Side-chain changes in an antibody Fv against Se29

The target is Se29 from Alphabaculovirus, possibly a single domain of it: MNDVVEALTLAQIFTSLRLYHRAISCYNLAVHFFNLLKAHKQLDGSIIKMIDEKILKCVKKCQKLKNTIFINQSTKHYNQSTKQIFTLL

The starting Fv, numbered sequentially along each chain, is: VH: EVQLVESGGGLIQPGGSLRLSCVVSGFISDPDLDSWIRQAPGKGLEWVSVILNPYNTYYADSVKGRFTISRDSSQNTLYLQMNSLRAEDTAVYYCARDAHNQHAWGQGTLVTVSS VL: DIQMTQSPSPLSASVGDRVTITCQASQDIDGDLNWYQQKPGKAPKLLIHDANQLQAGVPSRFSGSGSGTDFTFTISSLQPEDIATYYCQQLDGIYFTFGGGTKVEIK

Folding the sequences together gives this model.
Amino acid sequence: MNDVVEALTLAQIFTSLRLYHRAISCYNLAVHFFNLLKAHKQLDGSIIKMIDEKILKCVKKCQKLKNTIFINQSTKHYNQSTKQIFTLL
Amino acid sequence: EVQLVESGGGLIQPGGSLRLSCVVSGFISDPDLDSWIRQAPGKGLEWVSVILNPYNTYYADSVKGRFTISRDSSQNTLYLQMNSLRAEDTAVYYCARDAHNQHAWGQGTLVTVSS
Amino acid sequence: DIQMTQSPSPLSASVGDRVTITCQASQDIDGDLNWYQQKPGKAPKLLIHDANQLQAGVPSRFSGSGSGTDFTFTISSLQPEDIATYYCQQLDGIYFTFGGGTKVEIK
Repeated sequence: MNDVVEALTLAQIFTSLRLYHRAISCYNLAVHFFNLLKAHKQLDGSIIKMIDEKILKCVKKCQKLKNTIFINQSTKHYNQSTKQIFTLL
Repeated sequence: EVQLVESGGGLIQPGGSLRLSCVVSGFISDPDLDSWIRQAPGKGLEWVSVILNPYNTYYADSVKGRFTISRDSSQNTLYLQMNSLRAEDTAVYYCARDAHNQHAWGQGTLVTVSS
Repeated sequence: DIQMTQSPSPLSASVGDRVTITCQASQDIDGDLNWYQQKPGKAPKLLIHDANQLQAGVPSRFSGSGSGTDFTFTISSLQPEDIATYYCQQLDGIYFTFGGGTKVEIK
């Protein structure tokens, strides 16, 4: 229902604001709501397939966001190590 | 160092069952997805199954209803339960993990289905 | 299912040659495509993800390009250690289908 749309919208907003941990949480929430929709009886196979493809897209979005966080943390660690060396000189 | 080690392959008759295991170590992050891929002798790679989380598992049409992918609670062991095996399931089975920026395959375990 | 058509197969080239391998998807997969190298007797190794993103530690002579349905993998200067079979894989649809593979041989 609208819960999925709201979660995906917030994920997109948090991504644009570079609040990546919150964006990931919203994508995970969207996957949860998609799984609740699949648990409803009487969905036909074409709708279930569409939901499964959207779940995959959410997981791939999360993977890309985690990669961005990892790169940012690696850069920060490098810069802190460089600053420490300059301080000692 | 990232390492995946498959086990549980062997010779089995058609209609039999096998459970493959894949023990994973050295990943920094939780998995984004884990997969089973197979390669029949002298043939190309064929995707078999993927697990995103305990609620979202997917299968190639050729194995759907016969094979089940799962992980243990630690997520350090990936499983493939193979039921109702057929001659066309004969292949080397690889596990693979994609976790953040880390991606690795095991060395494979051979499954032979022959009378 | 998304079908992946890979060509040429096989391919013979000399050391130092530019090698080009193509994959065509049966539908638009955006850039959701991986390239793998499999050396004889070994497990496949991911070289390129998302069509053009080189994995860490992969030599810069390997590259990928394309989007939509047409994808290209290039070895700018073939080395003896590049003898392998190369596979593309789409990850846009839930079936994650592979191309048929391209065996690269030295003349």

All structures and binding effects here come from computation, not measurement.

The first step is light D50R/D92Q/I94F, which, per the model, probably lowers affinity. Light Asp92 gives up its salt bridge to target Lys57, and Phe94 keeps the isoleucine's contacts with target Asp52 and Leu56 but loses Glu53. Arg50 finds no lasting partner, perhaps because nearby target Lys64 shares its charge. The starting Fv remains the working design.

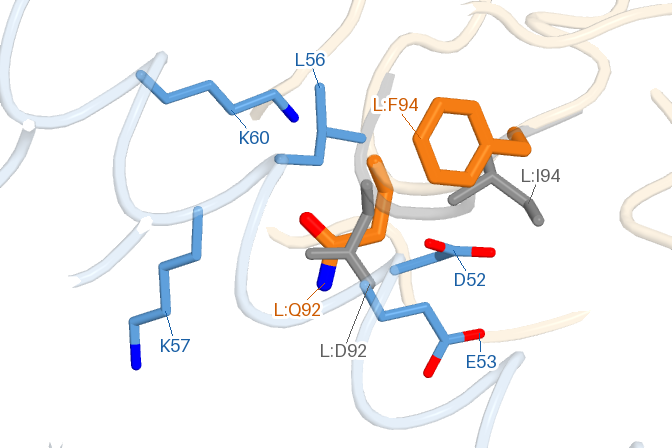
Light I94F and D92Q with target Asp52, Glu53, Leu56, Lys57 and Lys60; old side chains are gray, new ones orange and target residues blue. Here and below, any dashes link polar atoms that lie close in one sampled model; the discussion ignores those that don't recur across predictions.

For heavy Y55R/H100Y/N101L, the predicted result is a loss relative to the working design. In CDR-H3, Tyr100 keeps the histidine's hold on target Lys66 and Phe70 but not on Asn67. Leu101 reaches Phe70 but cannot make the asparagine's hydrogen bond to Asn67, and Arg55 has no stable contact. Fewer polar links to Asn67 may contribute.

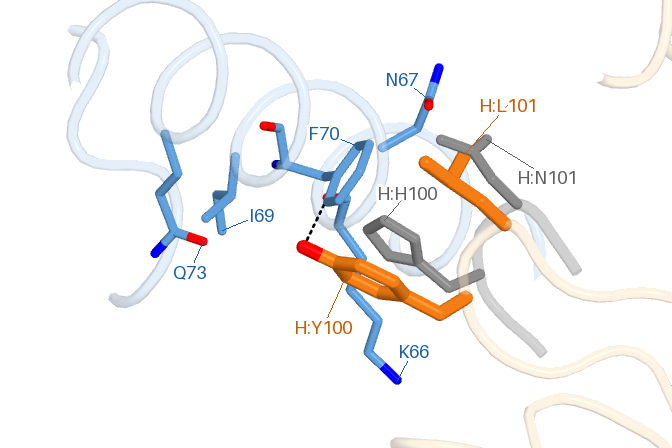
Heavy H100Y and N101L with target Lys66, Asn67 and Phe70.

If you make heavy Y58F/H100Q with light D92I, predicted binding stays about the same. Phe58 still rests against target Asp52, without the tyrosine's hydrogen bond. Gln100 loses target Phe70 and the histidine's hydrogen bonds, but its backbone bonds to Gln63, while light Ile92 drops the Lys57 salt bridge. These lost contacts seem dispensable or offset. The changes are not kept.

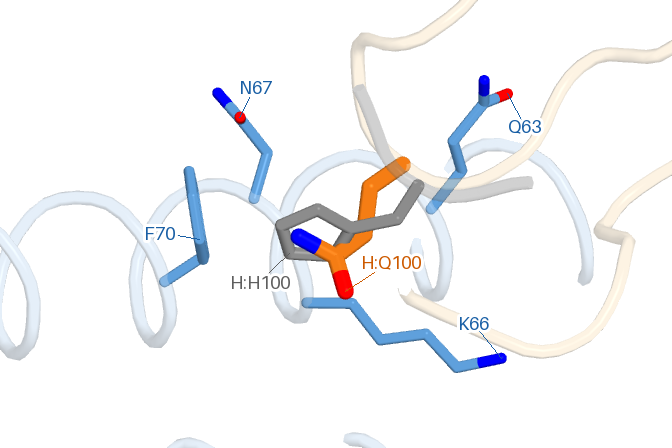
Heavy H100Q with target Gln63, Lys66, Asn67 and Phe70.

Per the model, heavy D98K probably weakens binding. The aspartate only grazes target Gln63, whereas the lysine hydrogen-bonds to it. However, heavy Asp32 loses its own bond to Gln63, and heavy His100 and Asn101 loosen against target Lys66 and Asn67. The new bond appears to come at its neighbours' expense.

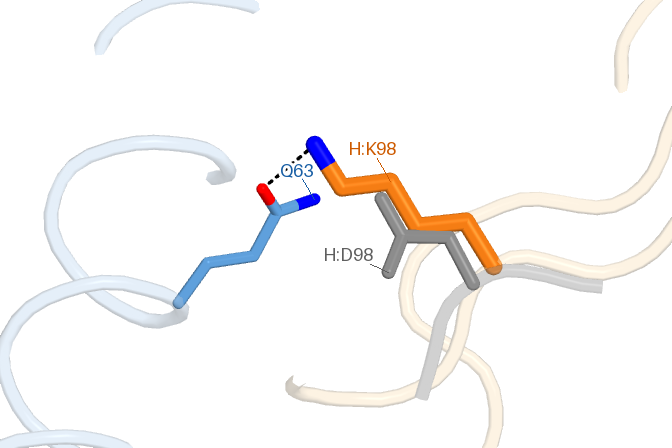
Heavy D98K with target Gln63.

The next step examines heavy N56P/N101P with light L91I, and the prediction is a large loss. Heavy Asn56, in CDR-H2, hydrogen-bonds to target Asn35 and lies against Ile55; proline hardly reaches either. Pro101 exchanges target Asn67 for Phe70, while light Ile91 preserves the backbone bond to Lys60. Proline lacks a hydrogen-bond donor and restricts the backbone, so both heavy loops may suffer.

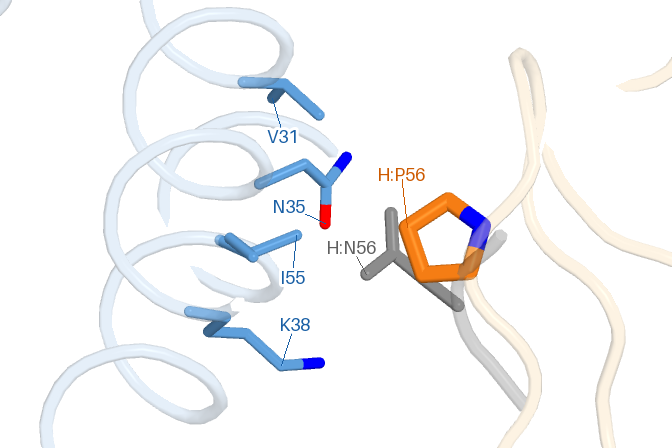
Heavy N56P with target Val31, Asn35, Lys38 and Ile55.

If you make heavy L33W, predicted binding goes up. The leucine in CDR-H1 has no lasting contact, but tryptophan lies against target Val59, Lys60 and Gln63. Its broad ring plausibly covers helix surface that leucine cannot reach, including the hydrocarbon stems of the polar residues. The gain comes even though heavy Asn101 slips from target Asn67 and light Asp92 from Lys57. This becomes the working design.

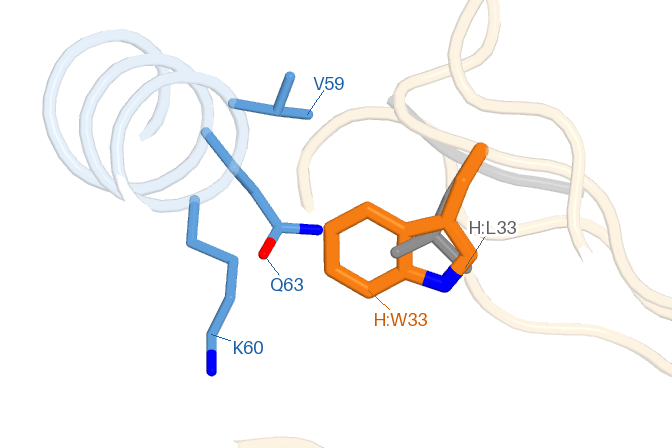
Heavy L33W with target Val59, Lys60 and Gln63.

According to the model, heavy D32P probably lowers affinity. The aspartate hydrogen-bonds to target Gln63 and forms a salt bridge with Lys66. Proline still touches Gln63 but supplies neither interaction, which suggests that contact alone is insufficient here.

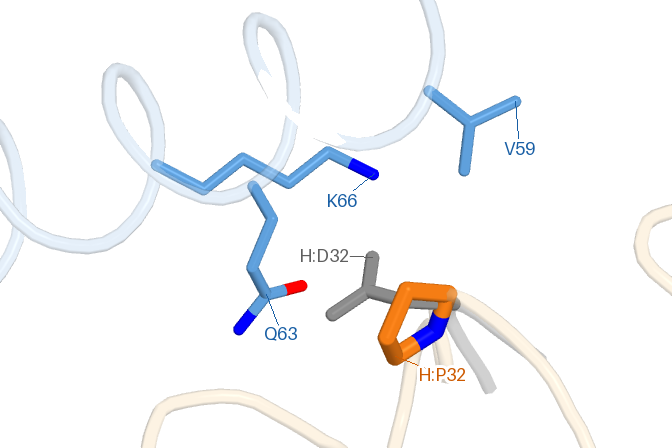
Heavy D32P with target Val59, Gln63 and Lys66.

For heavy N101R with light L91D/D92N, the computed result is parity with the working design. Arg101 settles against target Phe70, and light Asp91 adds a salt bridge to Lys60 while keeping the backbone bond. Light Asn92 stays as peripheral as the aspartate. The added contacts bring no evident benefit, and the changes are set aside.

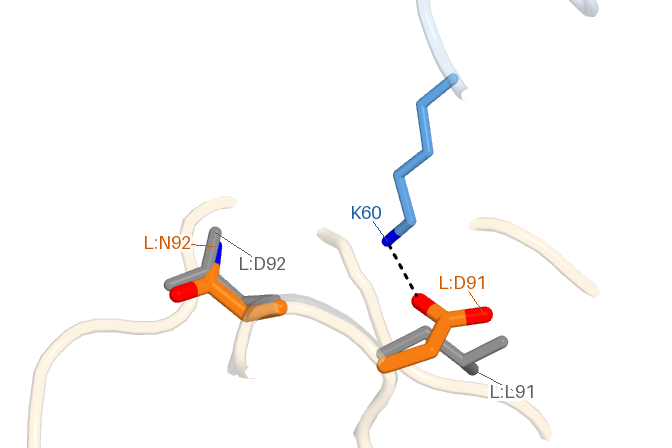
Light L91D and D92N with target Lys60.

If you make heavy D98K/H100Y with light G31D, predicted binding falls sharply. Tyr100 still covers target Lys66, Asn67 and Phe70, but the hydrogen bonds that His100 makes to Gln63 and Asn67 disappear. Lys98 only brushes Gln63, and light position 31 stays out of contact. D98K is already unfavorable alone in the starting Fv, so tyrosine need not explain the whole loss.

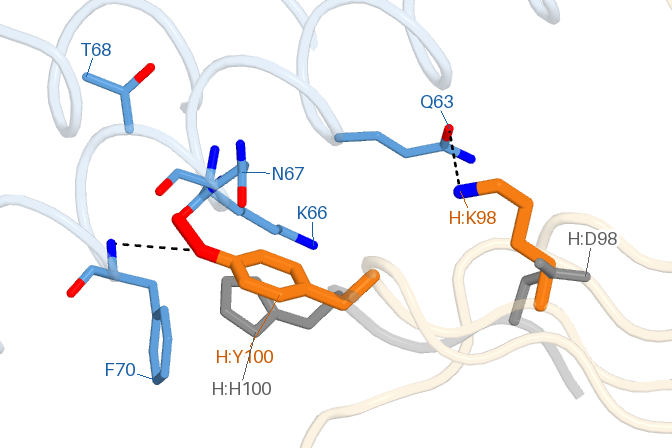
Heavy H100Y and D98K with target Gln63, Lys66, Asn67 and Phe70.

Per the model, heavy Y58D probably lowers affinity greatly. The tyrosine rests against target Asp52 and hydrogen-bonds to it. Aspartate removes the ring and puts one negative charge beside another. Lost packing and repulsion together are the likely cause, and polar contacts gained elsewhere do not compensate.

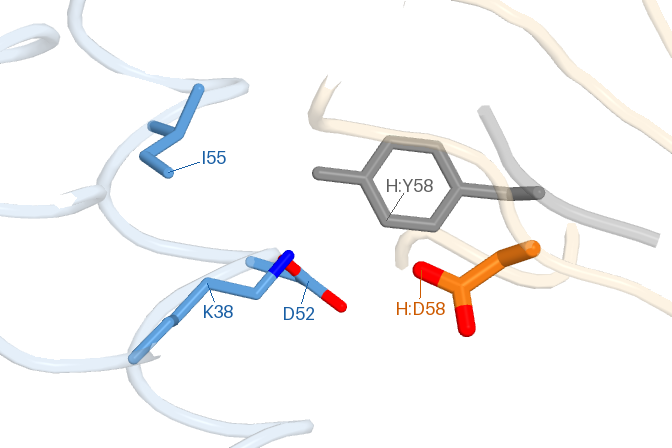
Heavy Y58D with target Lys38, Asp52 and Ile55.

Heavy D32M is examined next, and the result is a predicted loss. Like proline, methionine touches target Gln63 without the hydrogen bond or the Lys66 salt bridge. Heavy Trp33 also shifts from Gln63 toward target Leu56. That both a rigid and a flexible replacement fall short points to the carboxylate as the useful feature.

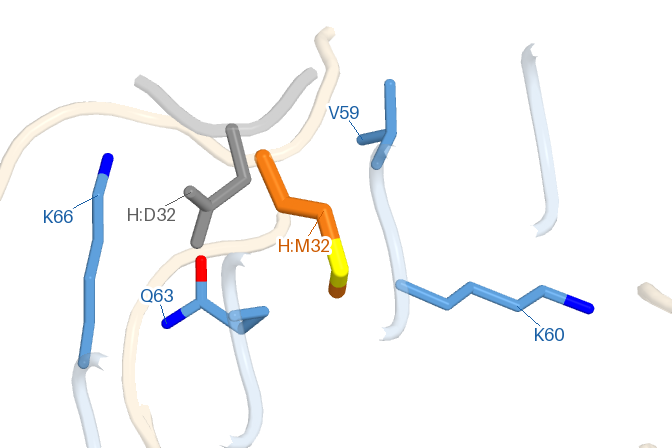
Heavy D32M with target Val59, Lys60, Gln63 and Lys66.

If you make heavy Y58V with light D50Y/L91M, expected binding drops steeply. Val58 touches target Asp52 but has neither ring nor hydroxyl. Light Tyr50 goes well beyond the aspartate's faint contact, lying against target Gln63 and Lys64 and hydrogen-bonding to Gln63, while Met91 keeps the backbone bond to Lys60. Losing the ring at heavy 58 is a plausible cause, though not isolated here.

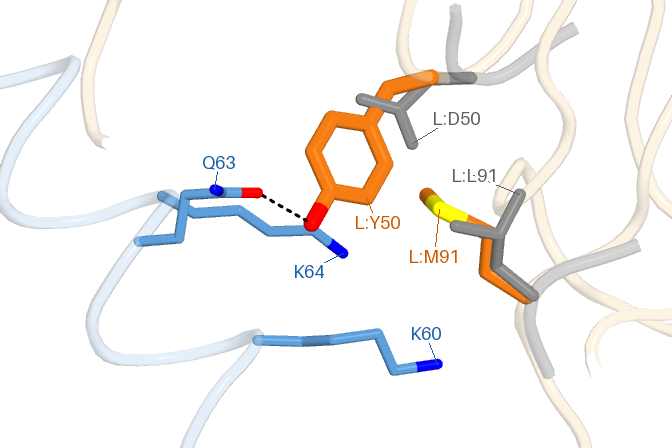
Light D50Y and L91M with target Lys60, Gln63 and Lys64.

By the model's estimate, light L91Q probably leaves affinity about unchanged. This CDR-L3 position bonds to target Lys60 through its backbone, as it does with every replacement tried, which may explain the tolerance. Light Asp92 regains its salt bridge to target Lys57 without clear benefit, and the leucine stays.

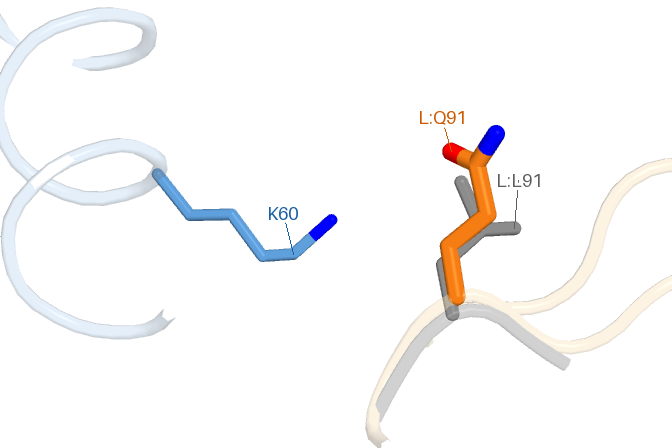
Light L91Q with target Lys60.

For heavy N56Y/D98R with light D50E, the computed result is a large loss. Tyr56 retains the contacts with target Asn35 and Ile55 and adds Val31 and Val59. Arg98 has no stable partner, and light Glu50 remains marginal. Meanwhile heavy Asp32 loses its Lys66 salt bridge and heavy Trp33 leaves Val59. Disturbing these anchors may outweigh the extra packing.

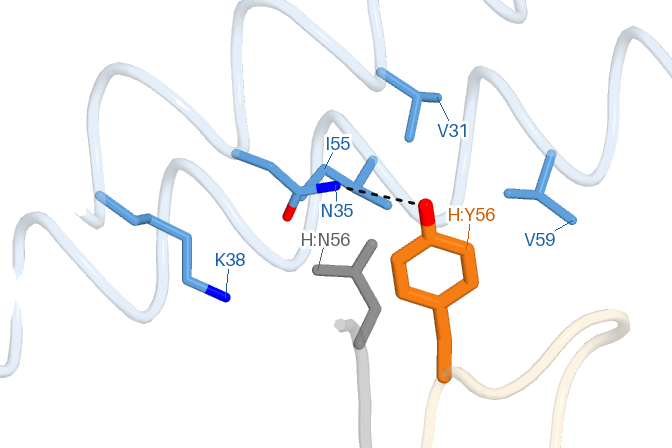
Heavy N56Y with target Val31, Asn35, Ile55 and Val59.

If you make heavy A99D/N101R with light D92N, predicted binding rises. Unlike the alanine, Asp99 engages the target, through a backbone hydrogen bond to Gln63. Arg101 lies against target Phe70, heavy His100 now bonds to Asn67 through its backbone, and light Asn92 remains peripheral. N101R and D92N gave parity earlier alongside light L91D, which hints that Asp99 matters, perhaps because its charge suits this lysine-rich helix, but no variant isolates it. All three changes enter the working design.

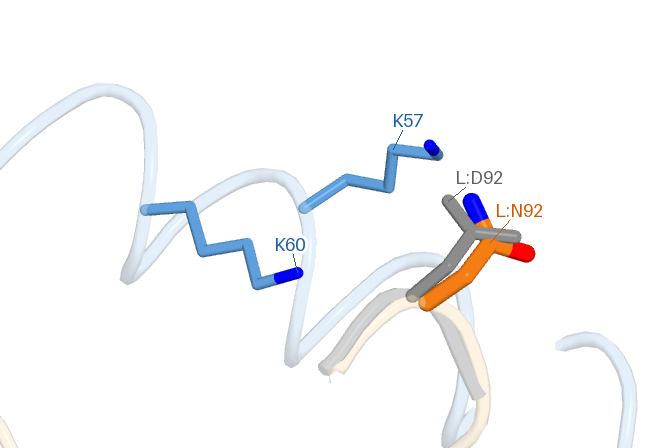
Light D92N with target Lys57 and Lys60.

Per the model, heavy Y58P with light D50K/F96Y probably weakens binding severely. Pro58 abandons target Asp52. Light Asp50 forms a salt bridge with target Lys64 in the working design, and reversing its charge removes that link. Light Tyr96 meets target Leu56 as phenylalanine does, making the other two changes the likelier causes.

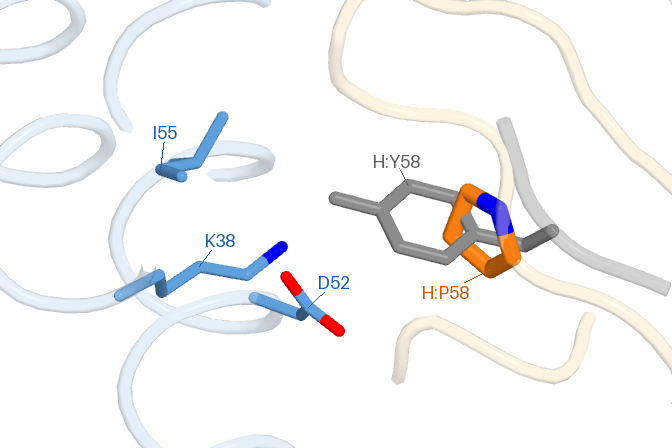
Heavy Y58P with target Lys38, Asp52 and Ile55.

With heavy N53T/D99N and light D30N, the prediction is a loss relative to the working design. Asn99 lacks the aspartate's backbone bond to target Gln63, and heavy His100 loses its bond to Asn67. Heavy position 53 stays marginal and light position 30 out of contact. Removing two negative charges may weaken attraction to the target's lysines, though the shares cannot be separated.

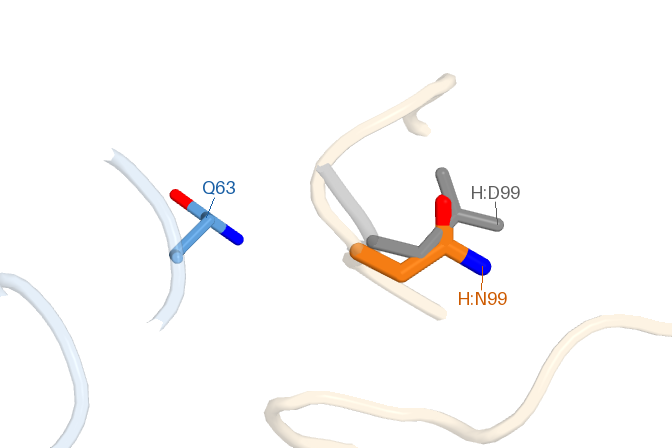
Heavy D99N with target Gln63.

The best design overall carries heavy L33W/A99D/N101R and light D92N. It is predicted to bind far better than the start, with a confidently modelled interface: VH: EVQLVESGGGLIQPGGSLRLSCVVSGFISDPDWDSWIRQAPGKGLEWVSVILNPYNTYYADSVKGRFTISRDSSQNTLYLQMNSLRAEDTAVYYCARDDHRQHAWGQGTLVTVSS VL: DIQMTQSPSPLSASVGDRVTITCQASQDIDGDLNWYQQKPGKAPKLLIHDANQLQAGVPSRFSGSGSGTDFTFTISSLQPEDIATYYCQQLNGIYFTFGGGTKVEIK

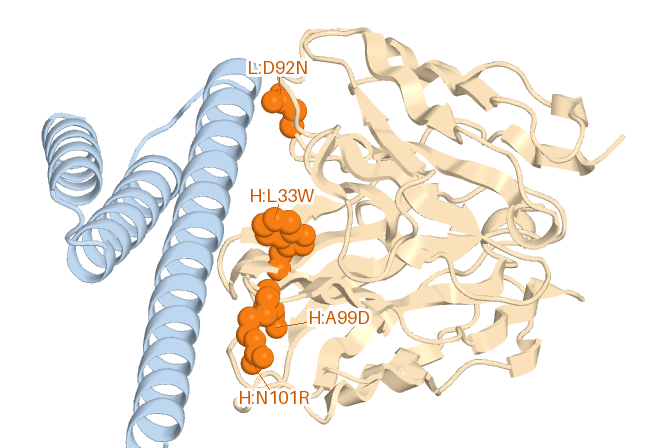
The final complex, with the target pale blue, the binder pale orange and side chains that differ from the start as orange spheres.

On this helical target, the predictions favor a hydrophobic centre bordered by acidic and polar groups. Tryptophan at heavy 33 covers target Val59, Lys60 and Gln63, while heavy Leu52 and light Ile94 and Phe96 gather around target Leu56. Heavy 58 appears to need an aromatic ring against target Asp52, with the hydroxyl less important. Aspartate is favored at heavy 32, facing target Gln63 and Lys66, and the best design also pairs light Asp32 and Asp50 with target Lys60 and Lys64.

With less direct evidence, the predictions support heavy Asn56 at target Asn35, and heavy Asp99, His100 and Arg101 along target Gln63 to Phe70. Light 91 and 92 seem tolerant. Best avoided are positive residues at heavy 98 or light 50, an acidic or small side chain at heavy 58, prolines at contact positions, and new contacts that displace established ones.